# Substitutions in a nanobody modelled against a Nocardia GyrI-like protein

A tryptophan on a loop, next to a glutamate, marked the site examined on a GyrI-like domain-containing protein from Nocardia. The binder was a nanobody (VHH), and both chains are numbered sequentially, without an antibody scheme. All structures and effects came from comparing predicted complexes, and none was measured.

Target sequence: MSEPDVVIKSVPAVRVAESSSWAVGFESQAISPVIGPLFSELSDRLEKAGIAIAGPALAWYDRRDDGTVGVHACVPVAVEPAAAPDFSIVELPPLAQVASTVYRGNVNGIGAAWQALTRWVADNGFSTGAPCREVTLEWTPDPNGWVTELQQPLVPK

Starting nanobody: QVQLQESGGGLVQAGGSLRLSCAASGSTLLIQAMDWDRQAPGKQRELVATITSSGRTNYADSVKGRFTISRDNAKNTVYLQMNSLKPEDTAVYYCNAGERFPRSPITEYWGQGTQVTVSS

The two are predicted to dock like this:
Amino acid sequence: MSEPDVVIKSVPAVRVAESSSWAVGFESQAISPVIGPLFSELSDRLEKAGIAIAGPALAWYDRRDDGTVGVHACVPVAVEPAAAPDFSIVELPPLAQVASTVYRGNVNGIGAAWQALTRWVADNGFSTGAPCREVTLEWTPDPNGWVTELQQPLVPK
Amino acid sequence: QVQLQESGGGLVQAGGSLRLSCAASGSTLLIQAMDWDRQAPGKQRELVATITSSGRTNYADSVKGRFTISRDNAKNTVYLQMNSLKPEDTAVYYCNAGERFPRSPITEYWGQGTQVTVSS
Repeated sequence: MSEPDVVIKSVPAVRVAESSSWAVGFESQAISPVIGPLFSELSDRLEKAGIAIAGPALAWYDRRDDGTVGVHACVPVAVEPAAAPDFSIVELPPLAQVASTVYRGNVNGIGAAWQALTRWVADNGFSTGAPCREVTLEWTPDPNGWVTELQQPLVPK
Repeated sequence: QVQLQESGGGLVQAGGSLRLSCAASGSTLLIQAMDWDRQAPGKQRELVATITSSGRTNYADSVKGRFTISRDNAKNTVYLQMNSLKPEDTAVYYCNAGERFPRSPITEYWGQGTQVTVSS
């Protein structure tokens, strides 16, 4: 059986510095060129402002019916929005019920991992209407050593 | 942009020690894991040691127990302490790093390398 290891869990709210754009699709060749500059800008600005990272970098995606994807680069921070007026500091909401799986590998395989998670969710009687999240857990110079958590919020029923 | 600069290579007799340094500069906030690779003449580059932002380390079997990787986050610097050196350790040693964020392209930063020569 090639079914992914999926855990259903809650996810707490997290405060982030956020930068956003749009991609033509969900594949890594469409997302990476968009999200890379967003993180580069966030990294440069946060470093120059002396703002420490409070957790792993993450993204959330707003997938649309026409295939385009809202791309939201997020770096967790502890600063209050008033203390960083030049940043978009937002609180990402808590998620009561998330289908979570861990993907190990380079970004070229992440689409297949999302497809497997989406199939698991449907096969287990859930709907997937809320924006999904990707959380970086581990990075190494060897892309096969990368670890990413895929989080698919479940629609309450 | 990130730049990596290795230092600390040189000539040493078998059984000796060297300490390599790799200093990262530029926009380094999201640089999380770094490694040391080496390439001996006529051989493929091989992974030697890796250290993550949390301090987790991994080593190639050929160096385990002899080499120690460490980092100083305040200096954006990674070190490779090499003890009990053997002629087989002779190689150019390269530092490597990348940024930690979702959907990172396969983008790596490499130093120019530093020569380690271990005489018998």

Initially, CDR1 lay against the target helix bearing Ser43, Asp44 and Glu47, and CDR2 formed a salt bridge with target Glu138. CDR3 reached target Phe39, Glu134 and the loop tryptophan, Trp139. Each mutant was compared with the best design so far, called the parent sequence.

## S27T and P102R

Ser27 in CDR1 hydrogen-bonded to target Asp44, while Pro102 in CDR3 rested against target Phe39, Ala57, Leu58, Ala59 and Thr136. Computed binding went down, and the mutant was discarded. It could not be placed reliably, perhaps because a long, charged arginine suited the largely nonpolar patch poorly.

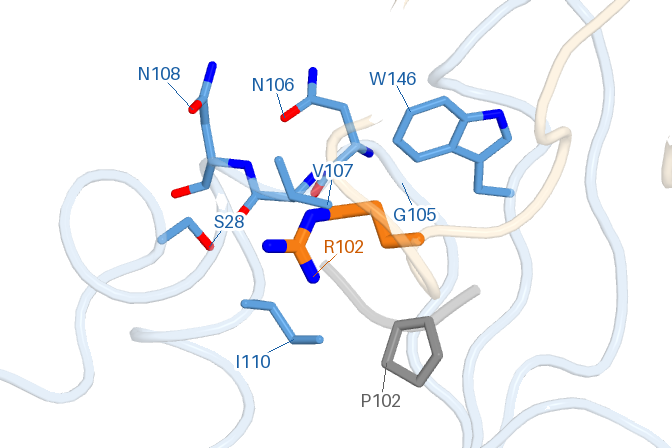
P102R overlaid on the parent's pose, with the old side chain gray, the new one orange and target residues, including Val107, Ile110 and Trp146, blue. Here and below, any dashes link polar atoms that lie close in one sampled model; the discussion ignores those that don't recur across predictions.

## S27N and F101V

This mutant replaced Ser27, the partner of target Asp44, and CDR3's Phe101, which touched target Gly36 and Phe39. Computed binding rose, making it the parent sequence. Asn27 hydrogen-bonded to target Ser43 and Asp44 and lay against Glu47. Val101 retained target Phe39, while binder Ile106 lost target Pro143. The amide's extra reach plausibly helped, but neither substitution was tested alone.

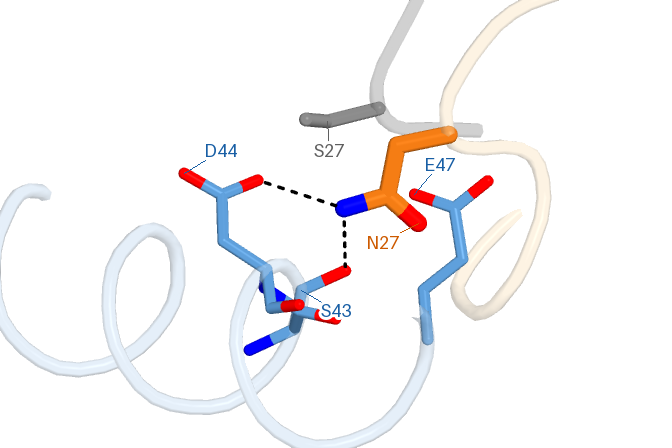
S27N beside target Ser43, Asp44 and Glu47.

## E99F

Glu99 in CDR3 only grazed target Trp139. Phenylalanine lowered computed binding and was not retained. The ring found no stable target partner, so the contacts did not explain the loss.

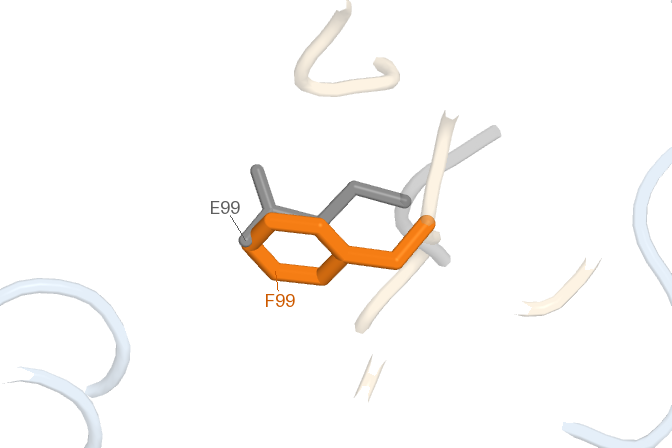
E99F, with no target residue near enough to draw.

## N27S and T28I

Binder Asn27 bonded to target Ser43 and Asp44, whereas neighbouring Thr28 had no persistent contact. The pair sent computed binding down and was dropped. Ser27 merely brushed the helix and Ile28 added no contact, suggesting that the asparagine's hydrogen bonds mattered.

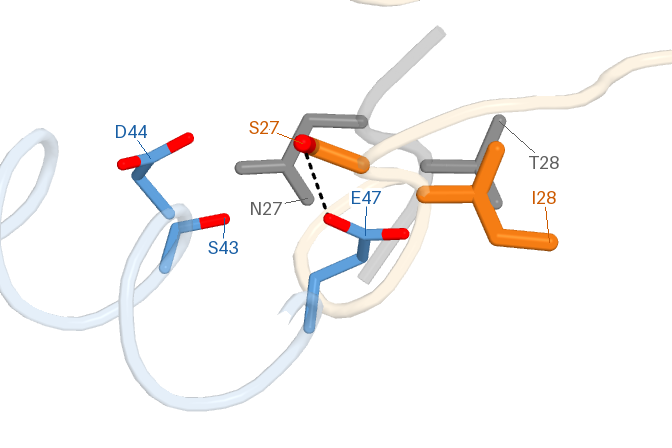
N27S and T28I near target Ser43, Asp44 and Glu47.

## N96S

Asn96, at the base of CDR3, made marginal contact with target Trp139. Computed binding stayed about level, and the parent sequence was kept. Serine made no lasting contact, consistent with a peripheral position.

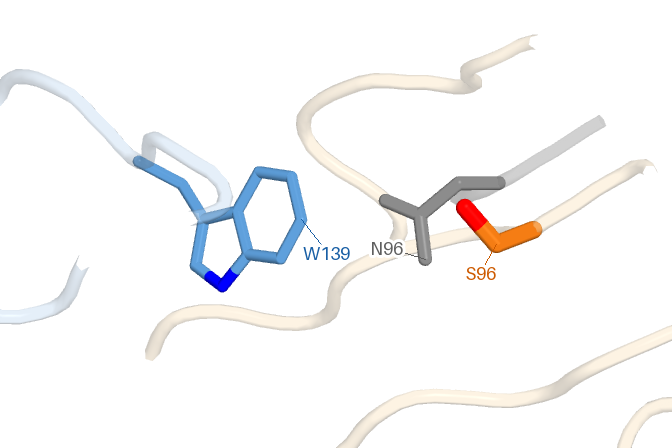
N96S near target Trp139.

## S54T, R100A and I106P

Arg100 in CDR3 lay against target Thr136, Trp139 and Trp146 and hydrogen-bonded to Thr148. Ser54 in CDR2 and Ile106 in CDR3 lacked stable contacts. Computed binding was essentially unchanged, so the mutant was set aside. Ala100 kept only target Trp139, Pro106 met both tryptophans, and Thr54 remained unengaged. Gains and losses may have cancelled.

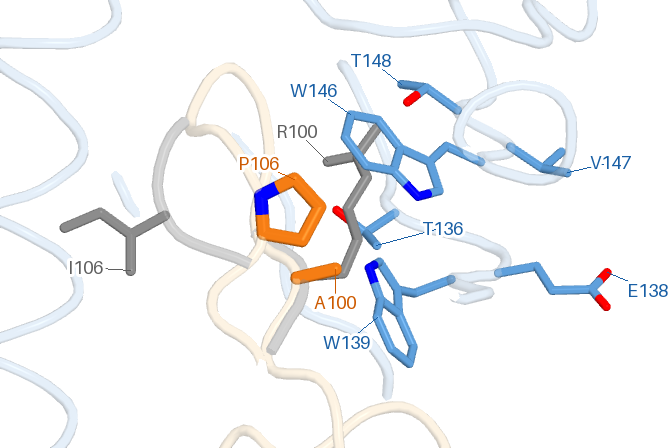
R100A and I106P among target Thr136, Trp139, Trp146 and Thr148.

## N27S and Q32M

In CDR1, Asn27 bonded to the target helix, and Gln32 touched target Trp139 and hydrogen-bonded to its backbone. Computed binding fell sharply, leaving the parent sequence in place. No dependable pose emerged. Removing both amides may have loosened CDR1 from helix and loop at once.

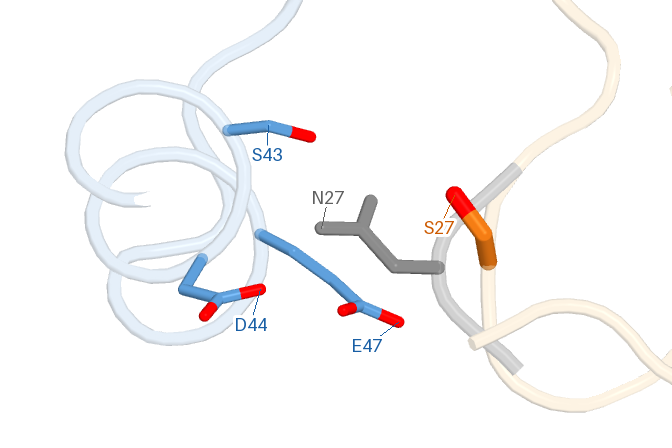
N27S overlaid on the parent's pose beside target Ser43, Asp44 and Glu47.

## N27T and D35W

Binder Asn27, bonded to target Ser43 and Asp44, was replaced together with Asp35 in CDR1, which skimmed target Trp139 and Pro141. Computed binding declined, and neither was kept. Trp35 settled against those loop residues and binder Thr52 bonded to target Glu138, but Thr27 only grazed target Glu47. The lost helix bonds may have outweighed the gains.

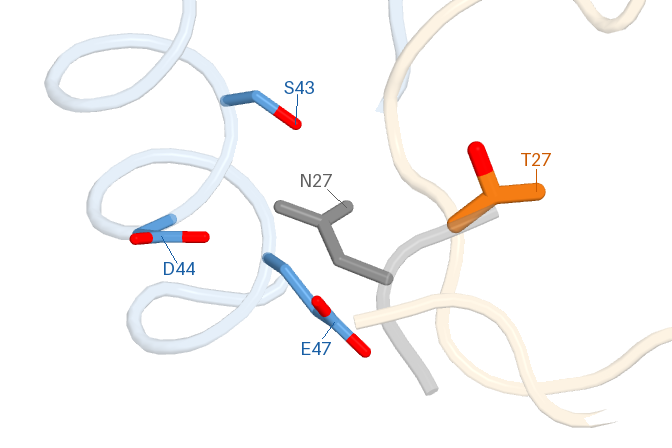
N27T facing target Ser43, Asp44 and Glu47.

## R103G

Arg103 in CDR3 formed a salt bridge with target Glu134, hydrogen-bonded to Phe26 and Ser32, and lay against Ile31 and Ile110. Glycine caused a large drop in computed binding and was rejected. The pose became uncertain, as expected if arginine's charge and long side chain anchored the loop.

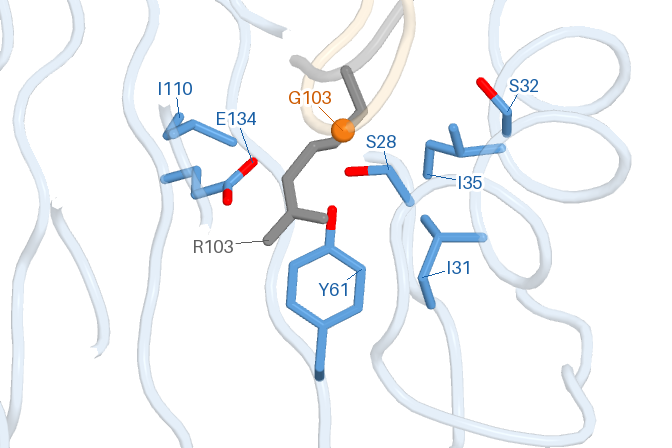
R103G amid target Ile31, Ser32, Ile110 and Glu134.

## L30G and R103K

Leu30 in CDR1 touched target Phe39 and Ser43, while binder Arg103 paired with target Glu134. Computed binding went far down, and the parent sequence stood. No reliable pose was obtained. Lysine preserves charge without arginine's hydrogen-bonding geometry, although losing the leucine could equally have been responsible.

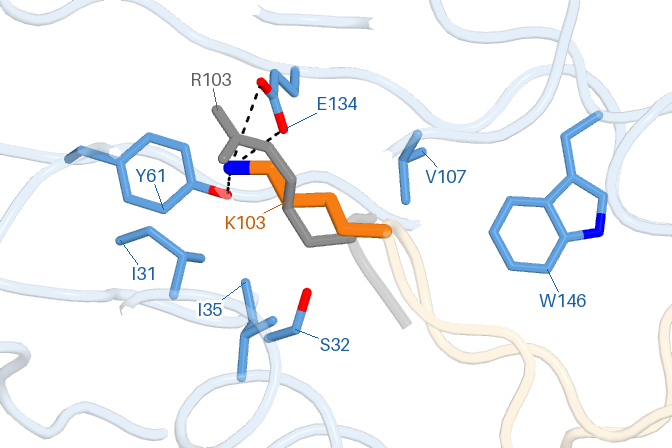
R103K near target Ile31, Tyr61 and Glu134.

## S54T, N58I and I106P

Binder Ser54, Asn58 and Ile106 all lacked persistent target contacts. Replacing them raised computed binding and gave a new parent sequence. Thr54 and nearby Thr52 hydrogen-bonded to target Glu138, Pro106 lay against target Trp139 and Trp146, and Ile58 stayed unengaged. Hydroxyls suit a carboxylate and proline suits aromatic faces, but the individual contributions were unresolved.

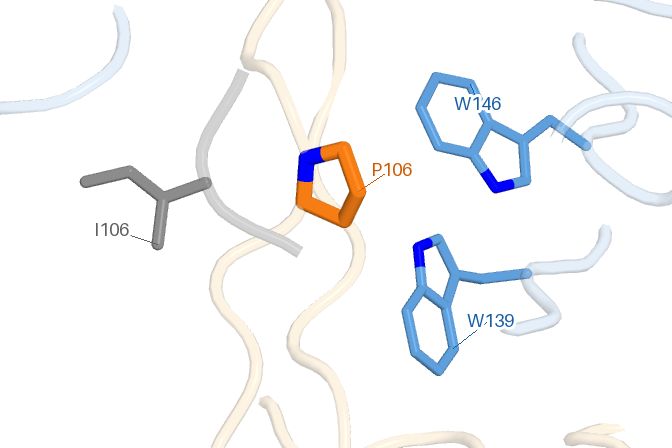
I106P against target Trp139 and Trp146.

## R100A

Binder Arg100 now touched target Thr136 and Trp139. With alanine, computed binding went up, and the substitution was carried forward. Ala100 retained target Trp139, while binder Leu29, Thr50 and Pro102 gained target Glu47, Thr140 and Glu134, respectively. Binder Thr52 lost its hydrogen bond. Less bulk may have allowed closer seating. Only N58I distinguished this mutant from the earlier neutral triple, implying a contribution from Ile58 that its contacts did not explain.

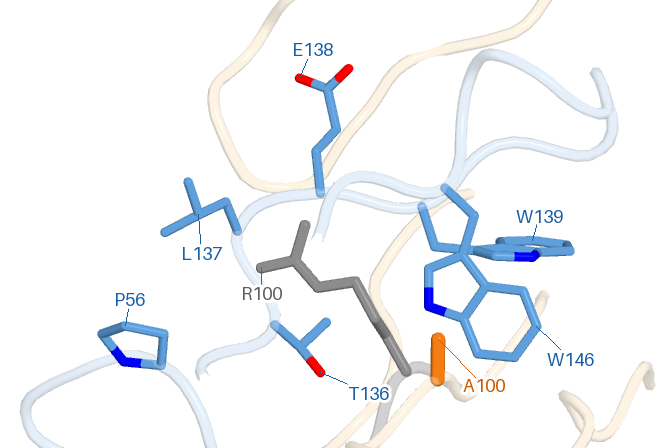
R100A beside target Thr136, Trp139 and Trp146.

## P106L

Binder Pro106 rested on target Trp139 and Trp146. Leucine brought computed binding down and was not adopted. It touched both rings, but binder Thr50 lost target Thr140 and binder Arg103 lost packing against target Phe26. Proline's rigidity may have helped position CDR3.

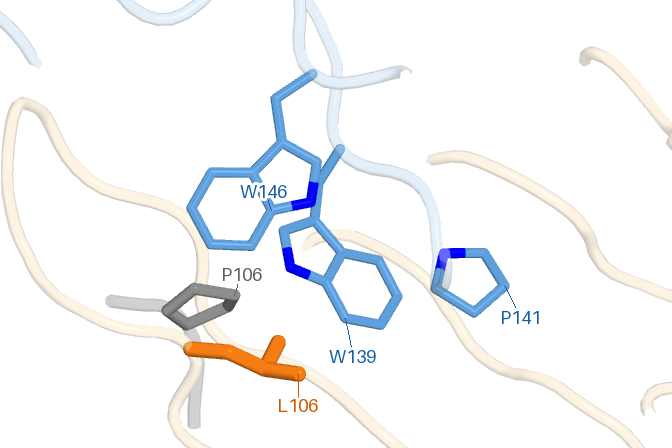
P106L with target Trp139, Pro141 and Trp146.

## N27Y and E108R

Binder Asn27 bonded to target Ser43 and Asp44, and Glu108 in CDR3 touched target Trp139. A steep fall in computed binding excluded this pair. Arg108 kept its contact, but Tyr27 shifted to target Leu46, Glu47, Ile51 and Ile53, and binder Leu29 lost target Leu46. The bulky ring may have displaced CDR1, although the charge reversal could also have contributed.

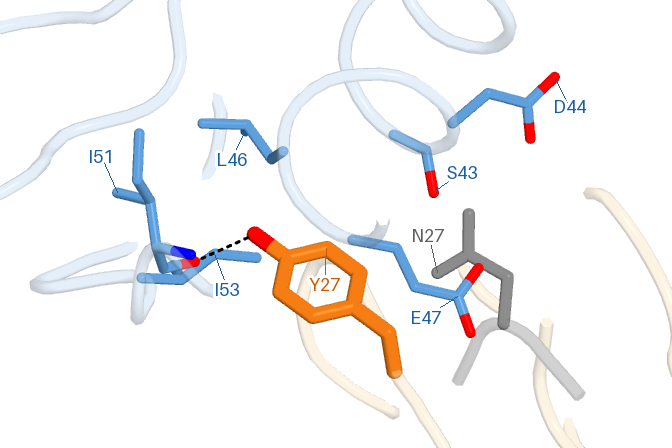
N27Y near target Ser43, Leu46, Glu47, Ile51 and Ile53.

## V101P

Binder Val101 sat against target Phe39. Computed binding dropped heavily, so valine stayed. Proline kept that contact, but binder Pro106 lost target Trp139 and binder Arg103 lost packing against target Phe26. With its restricted backbone and missing amide hydrogen, proline probably distorted the loop here.

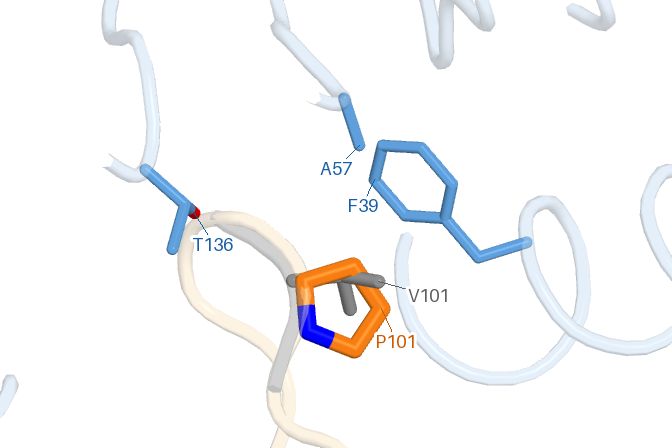
V101P beside target Phe39, Ala57 and Thr136.

## Q32V and P102I

Binder Gln32 touched target Trp139, and binder Pro102 occupied the patch around target Phe39 and Leu58. Computed binding increased, and this became the parent sequence. Val32 retained the tryptophan, while Ile102 contacted target Phe39, Ala57, Leu58 and Glu134. Binder Ala33 gained target Pro141, and binder Thr52 again bonded to target Glu138. Branched nonpolar side chains plausibly suited both surfaces, though their effects were not separated.

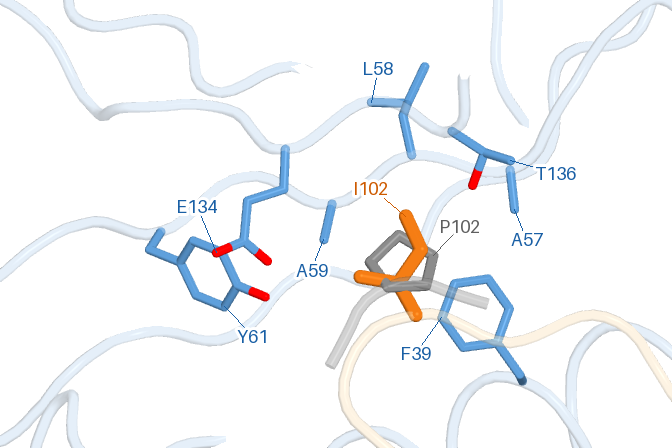
P102I among target Phe39, Ala57, Leu58 and Glu134.

## D35P and A97L

Binder Asp35 lay against target Pro141, which Ala97 in CDR3 scarcely reached. Computed binding went down steeply, and both substitutions were discarded. The complex could not be modelled with confidence. Proline and added bulk near the loop bases may have disturbed the nanobody's own structure.

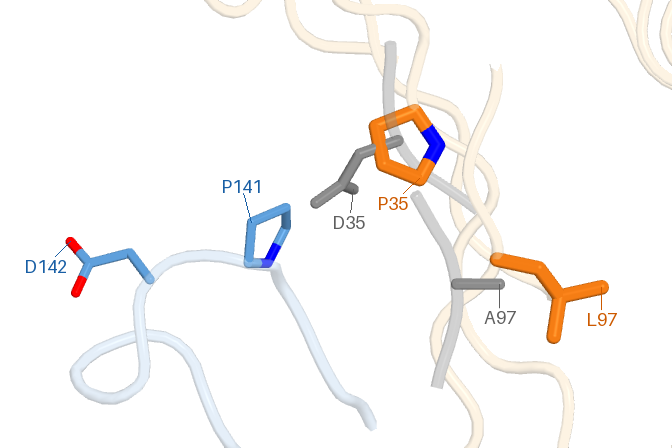
D35P and A97L near target Pro141 and Asp142.

## L29F

Leu29 in CDR1 nestled against target Leu46 and Ile53. Phenylalanine greatly reduced computed binding and was rejected. No trustworthy pose remained, suggesting that this nonpolar spot could not readily accommodate a rigid ring.

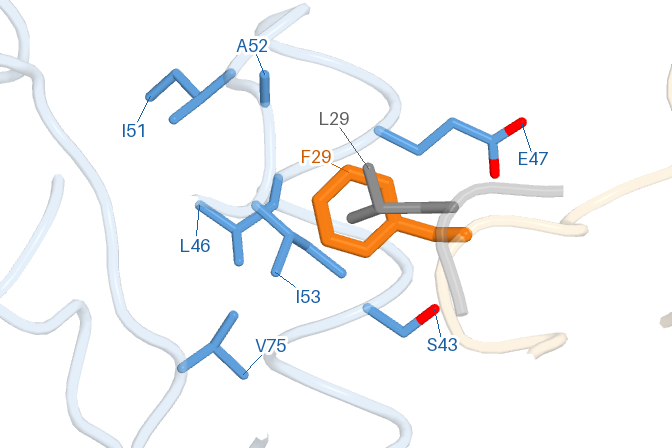
L29F beside target Leu46, Ile53 and Val75.

## Final design and target preferences

The best design carried S27N, Q32V, S54T, N58I, R100A, F101V, P102I and I106P. Its computed binding was far above that of the start, and its interface was predicted confidently.

Final nanobody: QVQLQESGGGLVQAGGSLRLSCAASGNTLLIVAMDWDRQAPGKQRELVATITSTGRTIYADSVKGRFTISRDNAKNTVYLQMNSLKPEDTAVYYCNAGEAVIRSPPTEYWGQGTQVTVSS

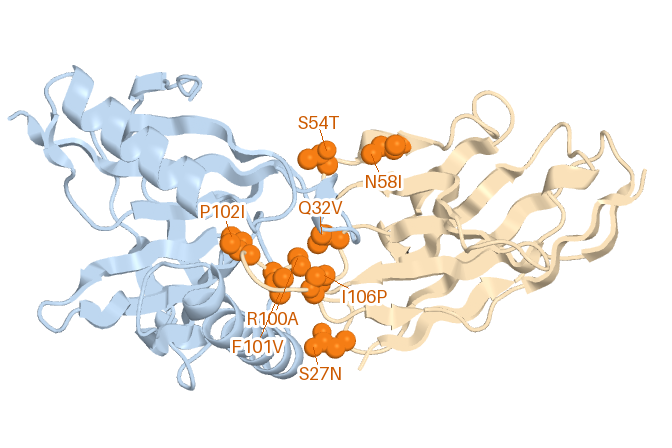
The final complex, with the target pale blue, the binder pale orange and side chains differing from the start as orange spheres.

The predictions favored an arginine at binder position 103 to pair with target Glu134, preceded by branched nonpolar residues at 101 and 102 against target Phe39. In CDR1, they favored asparagine at 27 to bond with the target helix and leucine at 29 against target Leu46 and Ile53. Around target Trp139, compact binder residues fared best: Val32, Ala100 and Pro106. Target Glu138 was served by hydroxyls at binder positions 52 and 54 and by arginine at 56.

Single substitutions argued against phenylalanine at binder positions 29 and 99, proline at 101, glycine at 103 and leucine at 106. Less directly, paired substitutions argued against arginine at 102 and against replacing the binder's Asn27, Leu30 or Asp35.